# Mutating an antibody Fv against an M67 family metallopeptidase

The target is an M67 family metallopeptidase from *Pseudonocardia alni*: MIAHGGGHPNTVALPTRMLILMRRLASVRAPREACGVIFGDGHRRQFERLAELTNVASSDRTFSFDPEEQLQLWHEEARRGRIPLALWHSHPRSPPVPSATDELCMSMHPSLVHLILHDRQIRAYRWKGRRVISQDLVLLPGSIRVD

The starting heavy and light chains, each numbered sequentially, are: VH: DVQLQESGPSLVKPSQTLSLTCSVTGDSITFSSWSWIRKFPGNRLEYMGYVNVDGDTEYNPSLKSRISITRDTSKNQYYLDLNSVTTEDTATYYCANRILDYWGQGTLVTVSA VL: DIVLTQSPATLSVTPGNSVSLSCRASQSVDNYLHWYQQKSHESPRLLIKAASTLESGIPSRFSGSGSGTDFTLSINSVETEDFGMYFCQQGNTDIATFGGGTKLEIK

Predicted structure:
Amino acid sequence: MIAHGGGHPNTVALPTRMLILMRRLASVRAPREACGVIFGDGHRRQFERLAELTNVASSDRTFSFDPEEQLQLWHEEARRGRIPLALWHSHPRSPPVPSATDELCMSMHPSLVHLILHDRQIRAYRWKGRRVISQDLVLLPGSIRVD
Amino acid sequence: DVQLQESGPSLVKPSQTLSLTCSVTGDSITFSSWSWIRKFPGNRLEYMGYVNVDGDTEYNPSLKSRISITRDTSKNQYYLDLNSVTTEDTATYYCANRILDYWGQGTLVTVSA
Amino acid sequence: DIVLTQSPATLSVTPGNSVSLSCRASQSVDNYLHWYQQKSHESPRLLIKAASTLESGIPSRFSGSGSGTDFTLSINSVETEDFGMYFCQQGNTDIATFGGGTKLEIK
Repeated sequence: MIAHGGGHPNTVALPTRMLILMRRLASVRAPREACGVIFGDGHRRQFERLAELTNVASSDRTFSFDPEEQLQLWHEEARRGRIPLALWHSHPRSPPVPSATDELCMSMHPSLVHLILHDRQIRAYRWKGRRVISQDLVLLPGSIRVD
Repeated sequence: DVQLQESGPSLVKPSQTLSLTCSVTGDSITFSSWSWIRKFPGNRLEYMGYVNVDGDTEYNPSLKSRISITRDTSKNQYYLDLNSVTTEDTATYYCANRILDYWGQGTLVTVSA
Repeated sequence: DIVLTQSPATLSVTPGNSVSLSCRASQSVDNYLHWYQQKSHESPRLLIKAASTLESGIPSRFSGSGSGTDFTLSINSVETEDFGMYFCQQGNTDIATFGGGTKLEIK
């Protein structure tokens, strides 16, 4: 009889400082997609560190990580006791809604939250069963108030 | 598990509108993307279009003046309407998820006078 | 538009032998190339996604390789249930396209 999360599925808690950093990175990389990973504590699934990775995709409408850079980053974060919790990328010209390639990526990483940023909007997604689902997202205030 | 089932007429006359329903069971269609695909006689597959997580659509340019994809989240169904059909629209029609890793059983629609 | 050309159109094989099926794209699709099997009176069944990733529940005798424009589906030691149509599909664009198919039939 205990409701899981009051009938609300997974809610993604995103530090506002990470959203602001993602916006800056997206602006710098436009018209190409900015992309990267958020790492954190696997037990509580708290977002602790945002990283950008080089986008090596052949198109302005997709992203792909540099494999060597990705391997090095995973190893460095593992030494600090962190795991990947989310992938993030920007859509410079389209709404923050998954493309076909984004949904494929989500299907291949079902344990990760997927964040898509467009302009000032950010949306969260997760692969469940045989489909992408949109996730509720809440912003955590924090040290972001200080410039 | 999610189950997809196509339903609608098996015979449609030329110039009429072909209307099909995809009923989704086992989970909600809300906040997800869904596709329609057809297979012609002779084994040619054609992706027709999709409805995205927000209910917006994208259509194959070859069909864009004739096709409409809609959904009813309260019935957990999404729909295909194809206007002004001809015999060349005779095909087996499938619903599927957006990345096409899960398909309905398909329904054959014949267009003939 | 991205055109996918599959070859051969028909491939006859004795069960127990191995085969390779080809799909060539008219322009790069990176690794967004997927392989399907369709038997008579059934819906398409995803075998390989993203060029080389085996879908859950698909036998390990199936494998995929390639990137960019040239892709291969391999079936090691064909079994009698493997006969049917095989399609490639690109997902690099919002409107997908399919190859014309390869019919795998008993020799």

All structures and binding changes here are computed predictions, unconfirmed by measurement.

## Around the target's helix and strands

Would heavy-chain I99L, in CDR-H3, be a step backward? Yes, predicted binding worsens greatly. I99 packs against the target's helical E103 and L104 and strand residue W127, whereas the leucine variant has no reliable pose. Leucine is equally large but branches farther from the backbone, so shape may matter here.

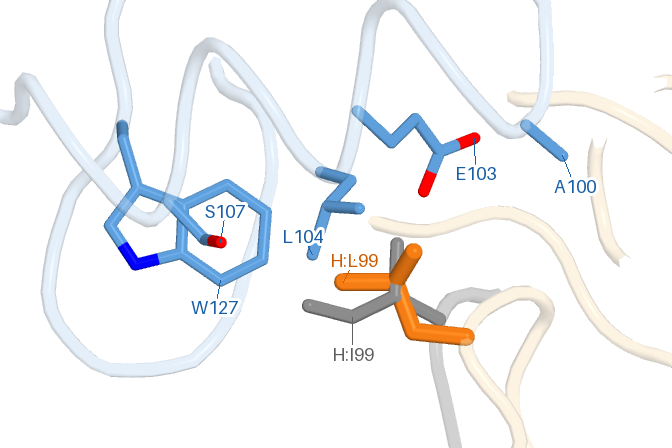
Heavy-chain I99L is shown near target E103, L104 and W127, with the old side chain gray, the new one orange and the target's residues blue. Only one of the repeated predictions is pictured each time, with dashes for its possible hydrogen bonds; the text goes by what most predictions agree on, which may be fewer bonds.

Does light-chain Y32F, in CDR-L1, increase binding, decrease it or leave it unchanged? It increases predicted binding and joins the parent sequence. The ring stays against target T101 and L104 and now also meets T62. Elsewhere, heavy-chain V53 gains target P98, while heavy-chain D101 loses a backbone hydrogen bond to target R130. Tyrosine's hydroxyl has no hydrogen bond to the target, so removing it plausibly suits this partly nonpolar surface.

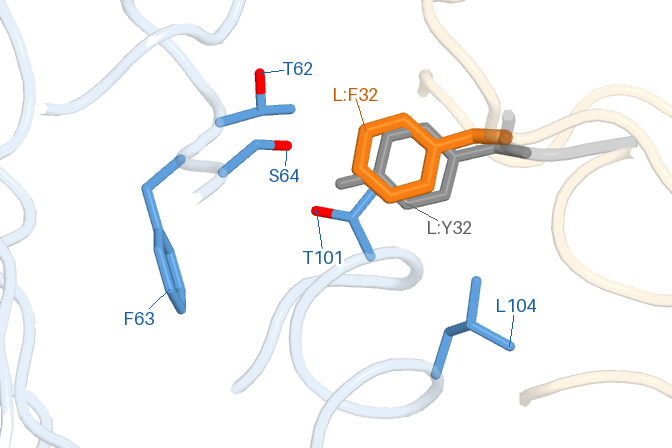
Light-chain Y32F is shown with target T62, T101 and L104.

Can you tell whether heavy-chain F31D, in CDR-H1, improves affinity? Yes, predicted affinity improves, and the mutation is kept. F31 rests on target S134, while aspartate only grazes R131, V132 and S134. Heavy-chain S32 also loses its hydrogen bonds to target R131 and V132. The contacts do not explain the gain, though a negative charge near R131 might help.

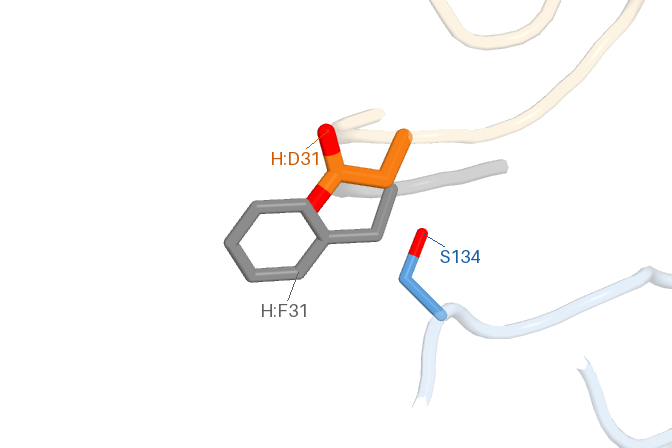
Heavy-chain F31D is shown beside target S134.

## The heavy-chain loops facing V97 to L104

Would heavy-chain I99L be a setback in this updated parent sequence? Yes, modelled binding worsens. This time leucine retains isoleucine's contacts with target E103, L104 and W127, but heavy-chain V2, T30 and V53 lose theirs with target R130, R131 and P98, respectively. The different branching may shift the surrounding fit.

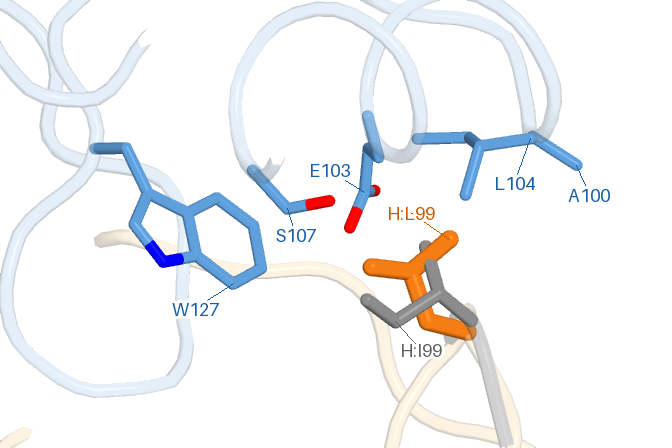
Heavy-chain I99L is shown with target A100, E103, L104, S107 and W127.

How would you classify the effect of heavy-chain N52F, in CDR-H2? Predicted binding decreases sharply. N52 lies against V97 in a target loop, and with phenylalanine the complex cannot be placed with confidence. Although valine is a nonpolar neighbor, there may be too little room for a ring.

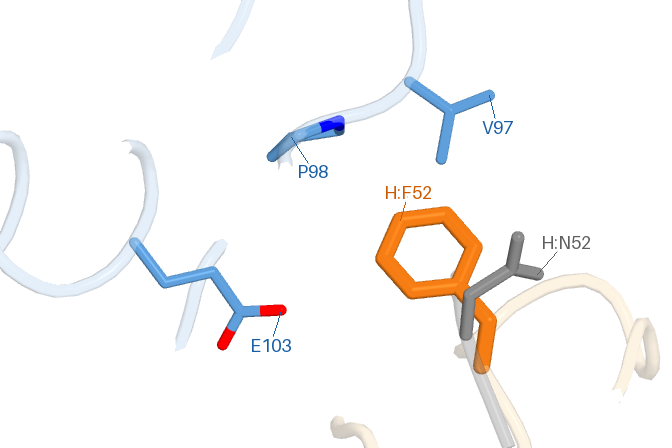
Heavy-chain N52F is shown near target V97, P98 and E103.

Does heavy-chain I99S improve affinity? No, computed affinity drops steeply. No dependable pose emerges to replace the one with isoleucine against target E103, L104 and W127. Serine is small and polar, so together with the leucine results this suggests a need for both nonpolar bulk and the proper shape.

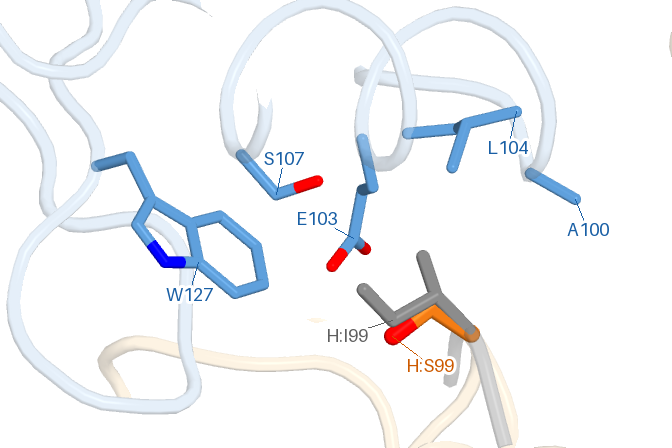
Heavy-chain I99S, laid onto the parent's pose, is shown with target E103, L104 and W127.

Would heavy-chain S33R, in CDR-H1, be a step backward? Yes, predicted binding is much worse. S33 only brushes target E103, and the arginine variant yields no trustworthy pose. Opposite charges can pair, but this position probably lacks space for such a long side chain.

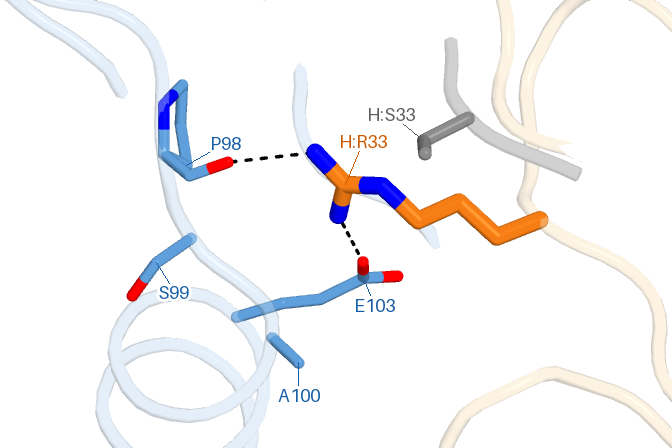
Heavy-chain S33R is shown near target P98, S99, A100 and E103.

## The light chain beside the S58 loop

Is binding increased, decreased or unchanged by light-chain D30G, in CDR-L1? It is greatly decreased in the prediction. D30 lies against target A57 and hydrogen-bonds to both the backbone and side chain of S58. Glycine makes no lasting target contact, which suggests that the carboxylate anchors this loop.

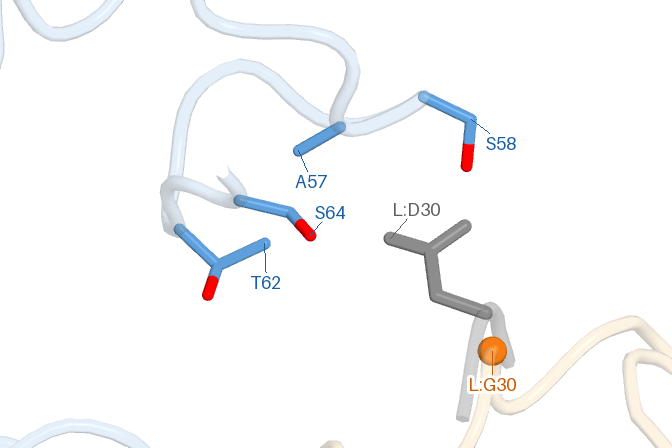
Light-chain D30G is shown with target A57, S58, T62 and S64.

Could you say whether light-chain D30R improves affinity? No, expected affinity falls sharply. Arginine leaves target A57 and S58, packs against T62, and hydrogen-bonds to T62, S64 and the F63 backbone. Heavy-chain D31 and S32 gain contacts, but heavy-chain D101 loses its salt bridge with target R130. The new bonds apparently cannot replace the hold on S58.

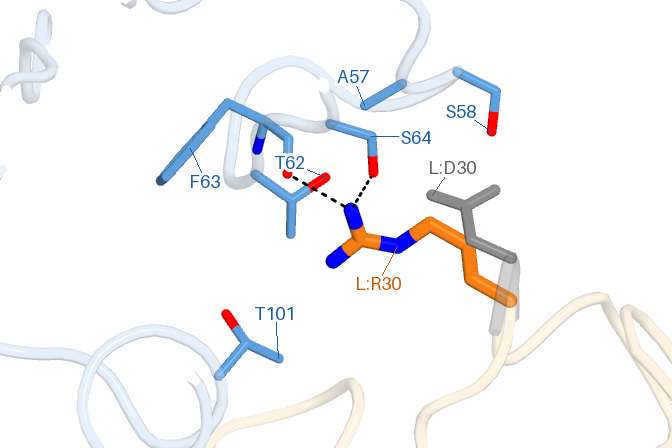
Light-chain D30R is shown with target S58, T62, F63 and S64.

Would light-chain N92L, in CDR-L3, set the binder back? No, it is a predicted step forward and enters the parent sequence. Asparagine skims target S58, S59, T62 and T101, and leucine skims only T62 and T101. Light-chain D30 also loses contact with target A57. These faint contacts leave the improvement unexplained.

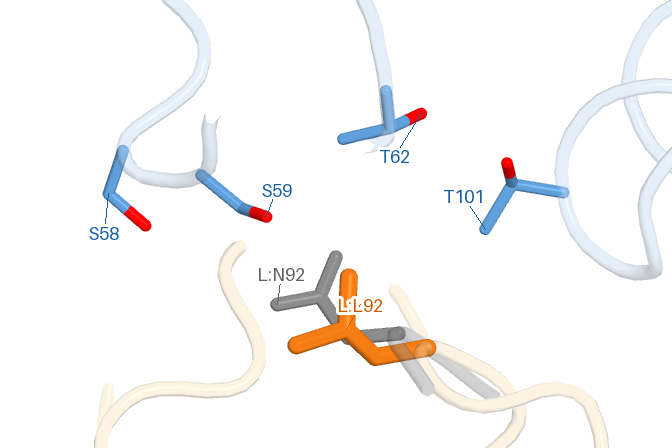
Light-chain N92L is shown with target S58, S59, T62 and T101.

## Across the site, from R130 to S58

What does heavy-chain N97S, in CDR-H3, do to binding? Predicted binding is about unchanged, and the parent sequence keeps asparagine. N97 hydrogen-bonds to the backbone of target R130, whereas the shorter serine has no consistent target contact. That bond seems to contribute little.

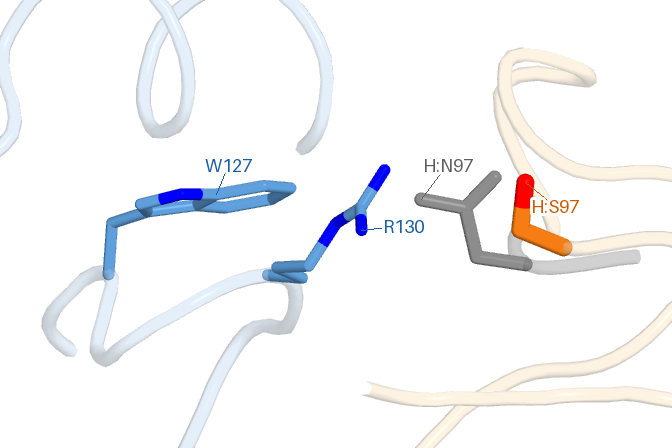
Heavy-chain N97S is shown near target W127 and R130.

Does light-chain D30S make for better affinity? No, modelled affinity drops a long way. Serine keeps none of aspartate's bonding or packing with target S58. Heavy-chain D31 and S32 gain contacts, while heavy-chain N52 loses target V97. Polarity alone seems insufficient: as with glycine and arginine, both the negative charge and the grip on S58 are gone.

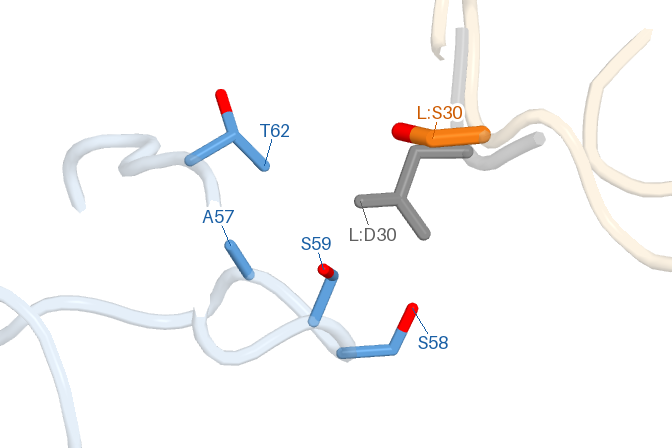
Light-chain D30S is shown with target A57, S58, S59 and T62.

Would light-chain F32T be a step backward? Yes, a large one in predicted binding. F32 covers target T101 and L104, and the threonine variant gives no convincing pose. Both tyrosine and phenylalanine reach this helix, so threonine probably offers too little surface to replace a ring.

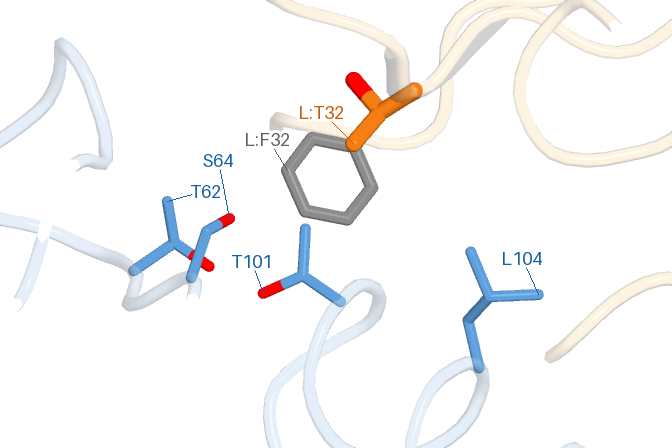
Light-chain F32T, laid onto the parent's pose, is shown with target T62, T101 and L104.

Does heavy-chain D101Y, in CDR-H3, raise binding, lower it or leave it alone? It lowers computed binding greatly. Tyrosine trades the salt bridge with target R130 for packing against W127 and R130 and a hydrogen bond to S107. Other contacts rearrange, with heavy-chain S28 and S32 losing target R131. Charge pairing appears more useful here than added bulk.

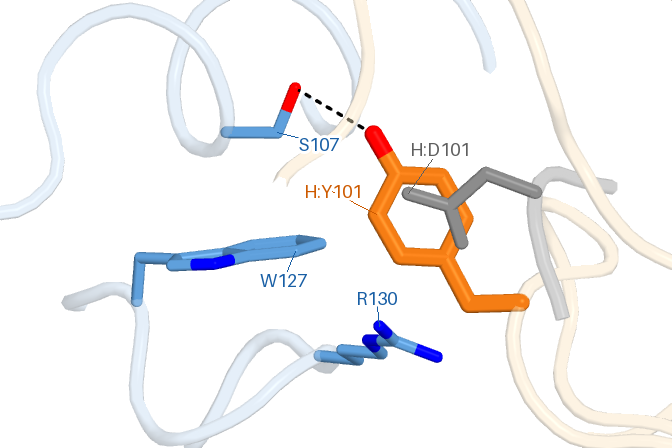
Heavy-chain D101Y is shown with target S107, W127 and R130.

Can you tell whether light-chain L92Q improves affinity? No, predicted affinity is roughly steady, so leucine stays. Glutamine replaces slight contact with target T62 and T101 with a hydrogen bond to S58. Since a polar residue does about as well, leucine's advantage over asparagine is unlikely to come from hydrophobicity alone.

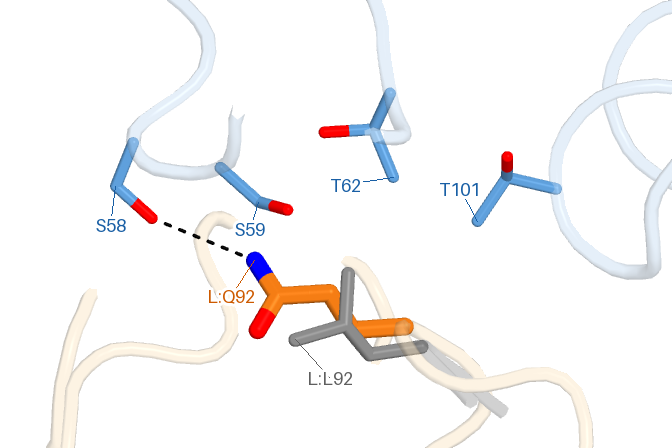
Light-chain L92Q is shown with target S58, S59, T62 and T101.

Would heavy-chain S33Y be a setback? Yes, predicted binding worsens greatly. Where serine hardly reaches target E103, tyrosine presses against P98, E103 and V132 and hydrogen-bonds to the P98 backbone. Despite further gains nearby, heavy-chain N52 loses target V97, heavy-chain I99 loses L104, and heavy-chain D101 loses its salt bridge with R130. As with arginine, bulk here probably disrupts the wider fit.

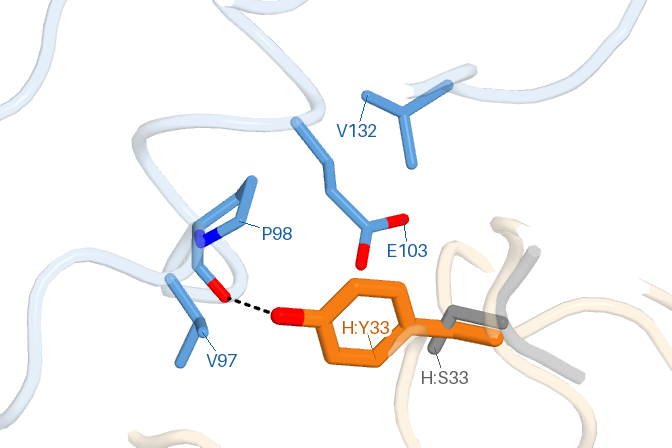
Heavy-chain S33Y is shown with target V97, P98, E103 and V132.

## The whole interface

The best design carries heavy-chain F31D with light-chain Y32F and N92L. It is predicted to bind far better than the starting design, and its interface is modelled with confidence.

Its sequence is: VH: DVQLQESGPSLVKPSQTLSLTCSVTGDSITDSSWSWIRKFPGNRLEYMGYVNVDGDTEYNPSLKSRISITRDTSKNQYYLDLNSVTTEDTATYYCANRILDYWGQGTLVTVSA VL: DIVLTQSPATLSVTPGNSVSLSCRASQSVDNFLHWYQQKSHESPRLLIKAASTLESGIPSRFSGSGSGTDFTLSINSVETEDFGMYFCQQGLTDIATFGGGTKLEIK

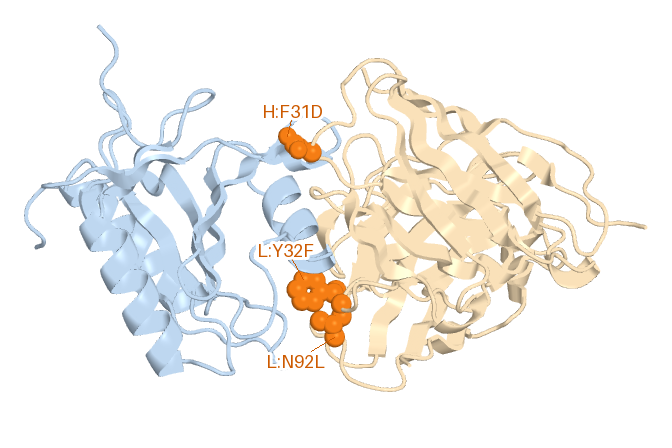
The final complex is shown with the target pale blue, the binder pale orange and the side chains that differ from the start as orange spheres.

The predictions favor well-shaped nonpolar side chains against the target's helix: isoleucine at heavy-chain 99 for E103, L104 and W127, and phenylalanine at light-chain 32 for T101 and L104. Around that center, they favor aspartate at light-chain 30 to hold target S58 and at heavy-chain 101 to pair with target R130. Heavy-chain D27 and D54 and light-chain E55 also form salt bridges, with target R131, R123 and R130 respectively, though none is tested by mutation.

At positions with little direct contact, the predictions prefer aspartate to phenylalanine at heavy-chain 31, and leucine or glutamine at light-chain 92. Heavy-chain 97 accepts asparagine or serine.

They disfavor large side chains at heavy-chain 33 and 52, reshaping or shrinking heavy-chain I99, removing the ring at light-chain 32, and replacing light-chain D30 or heavy-chain D101, even when the replacement makes new contacts.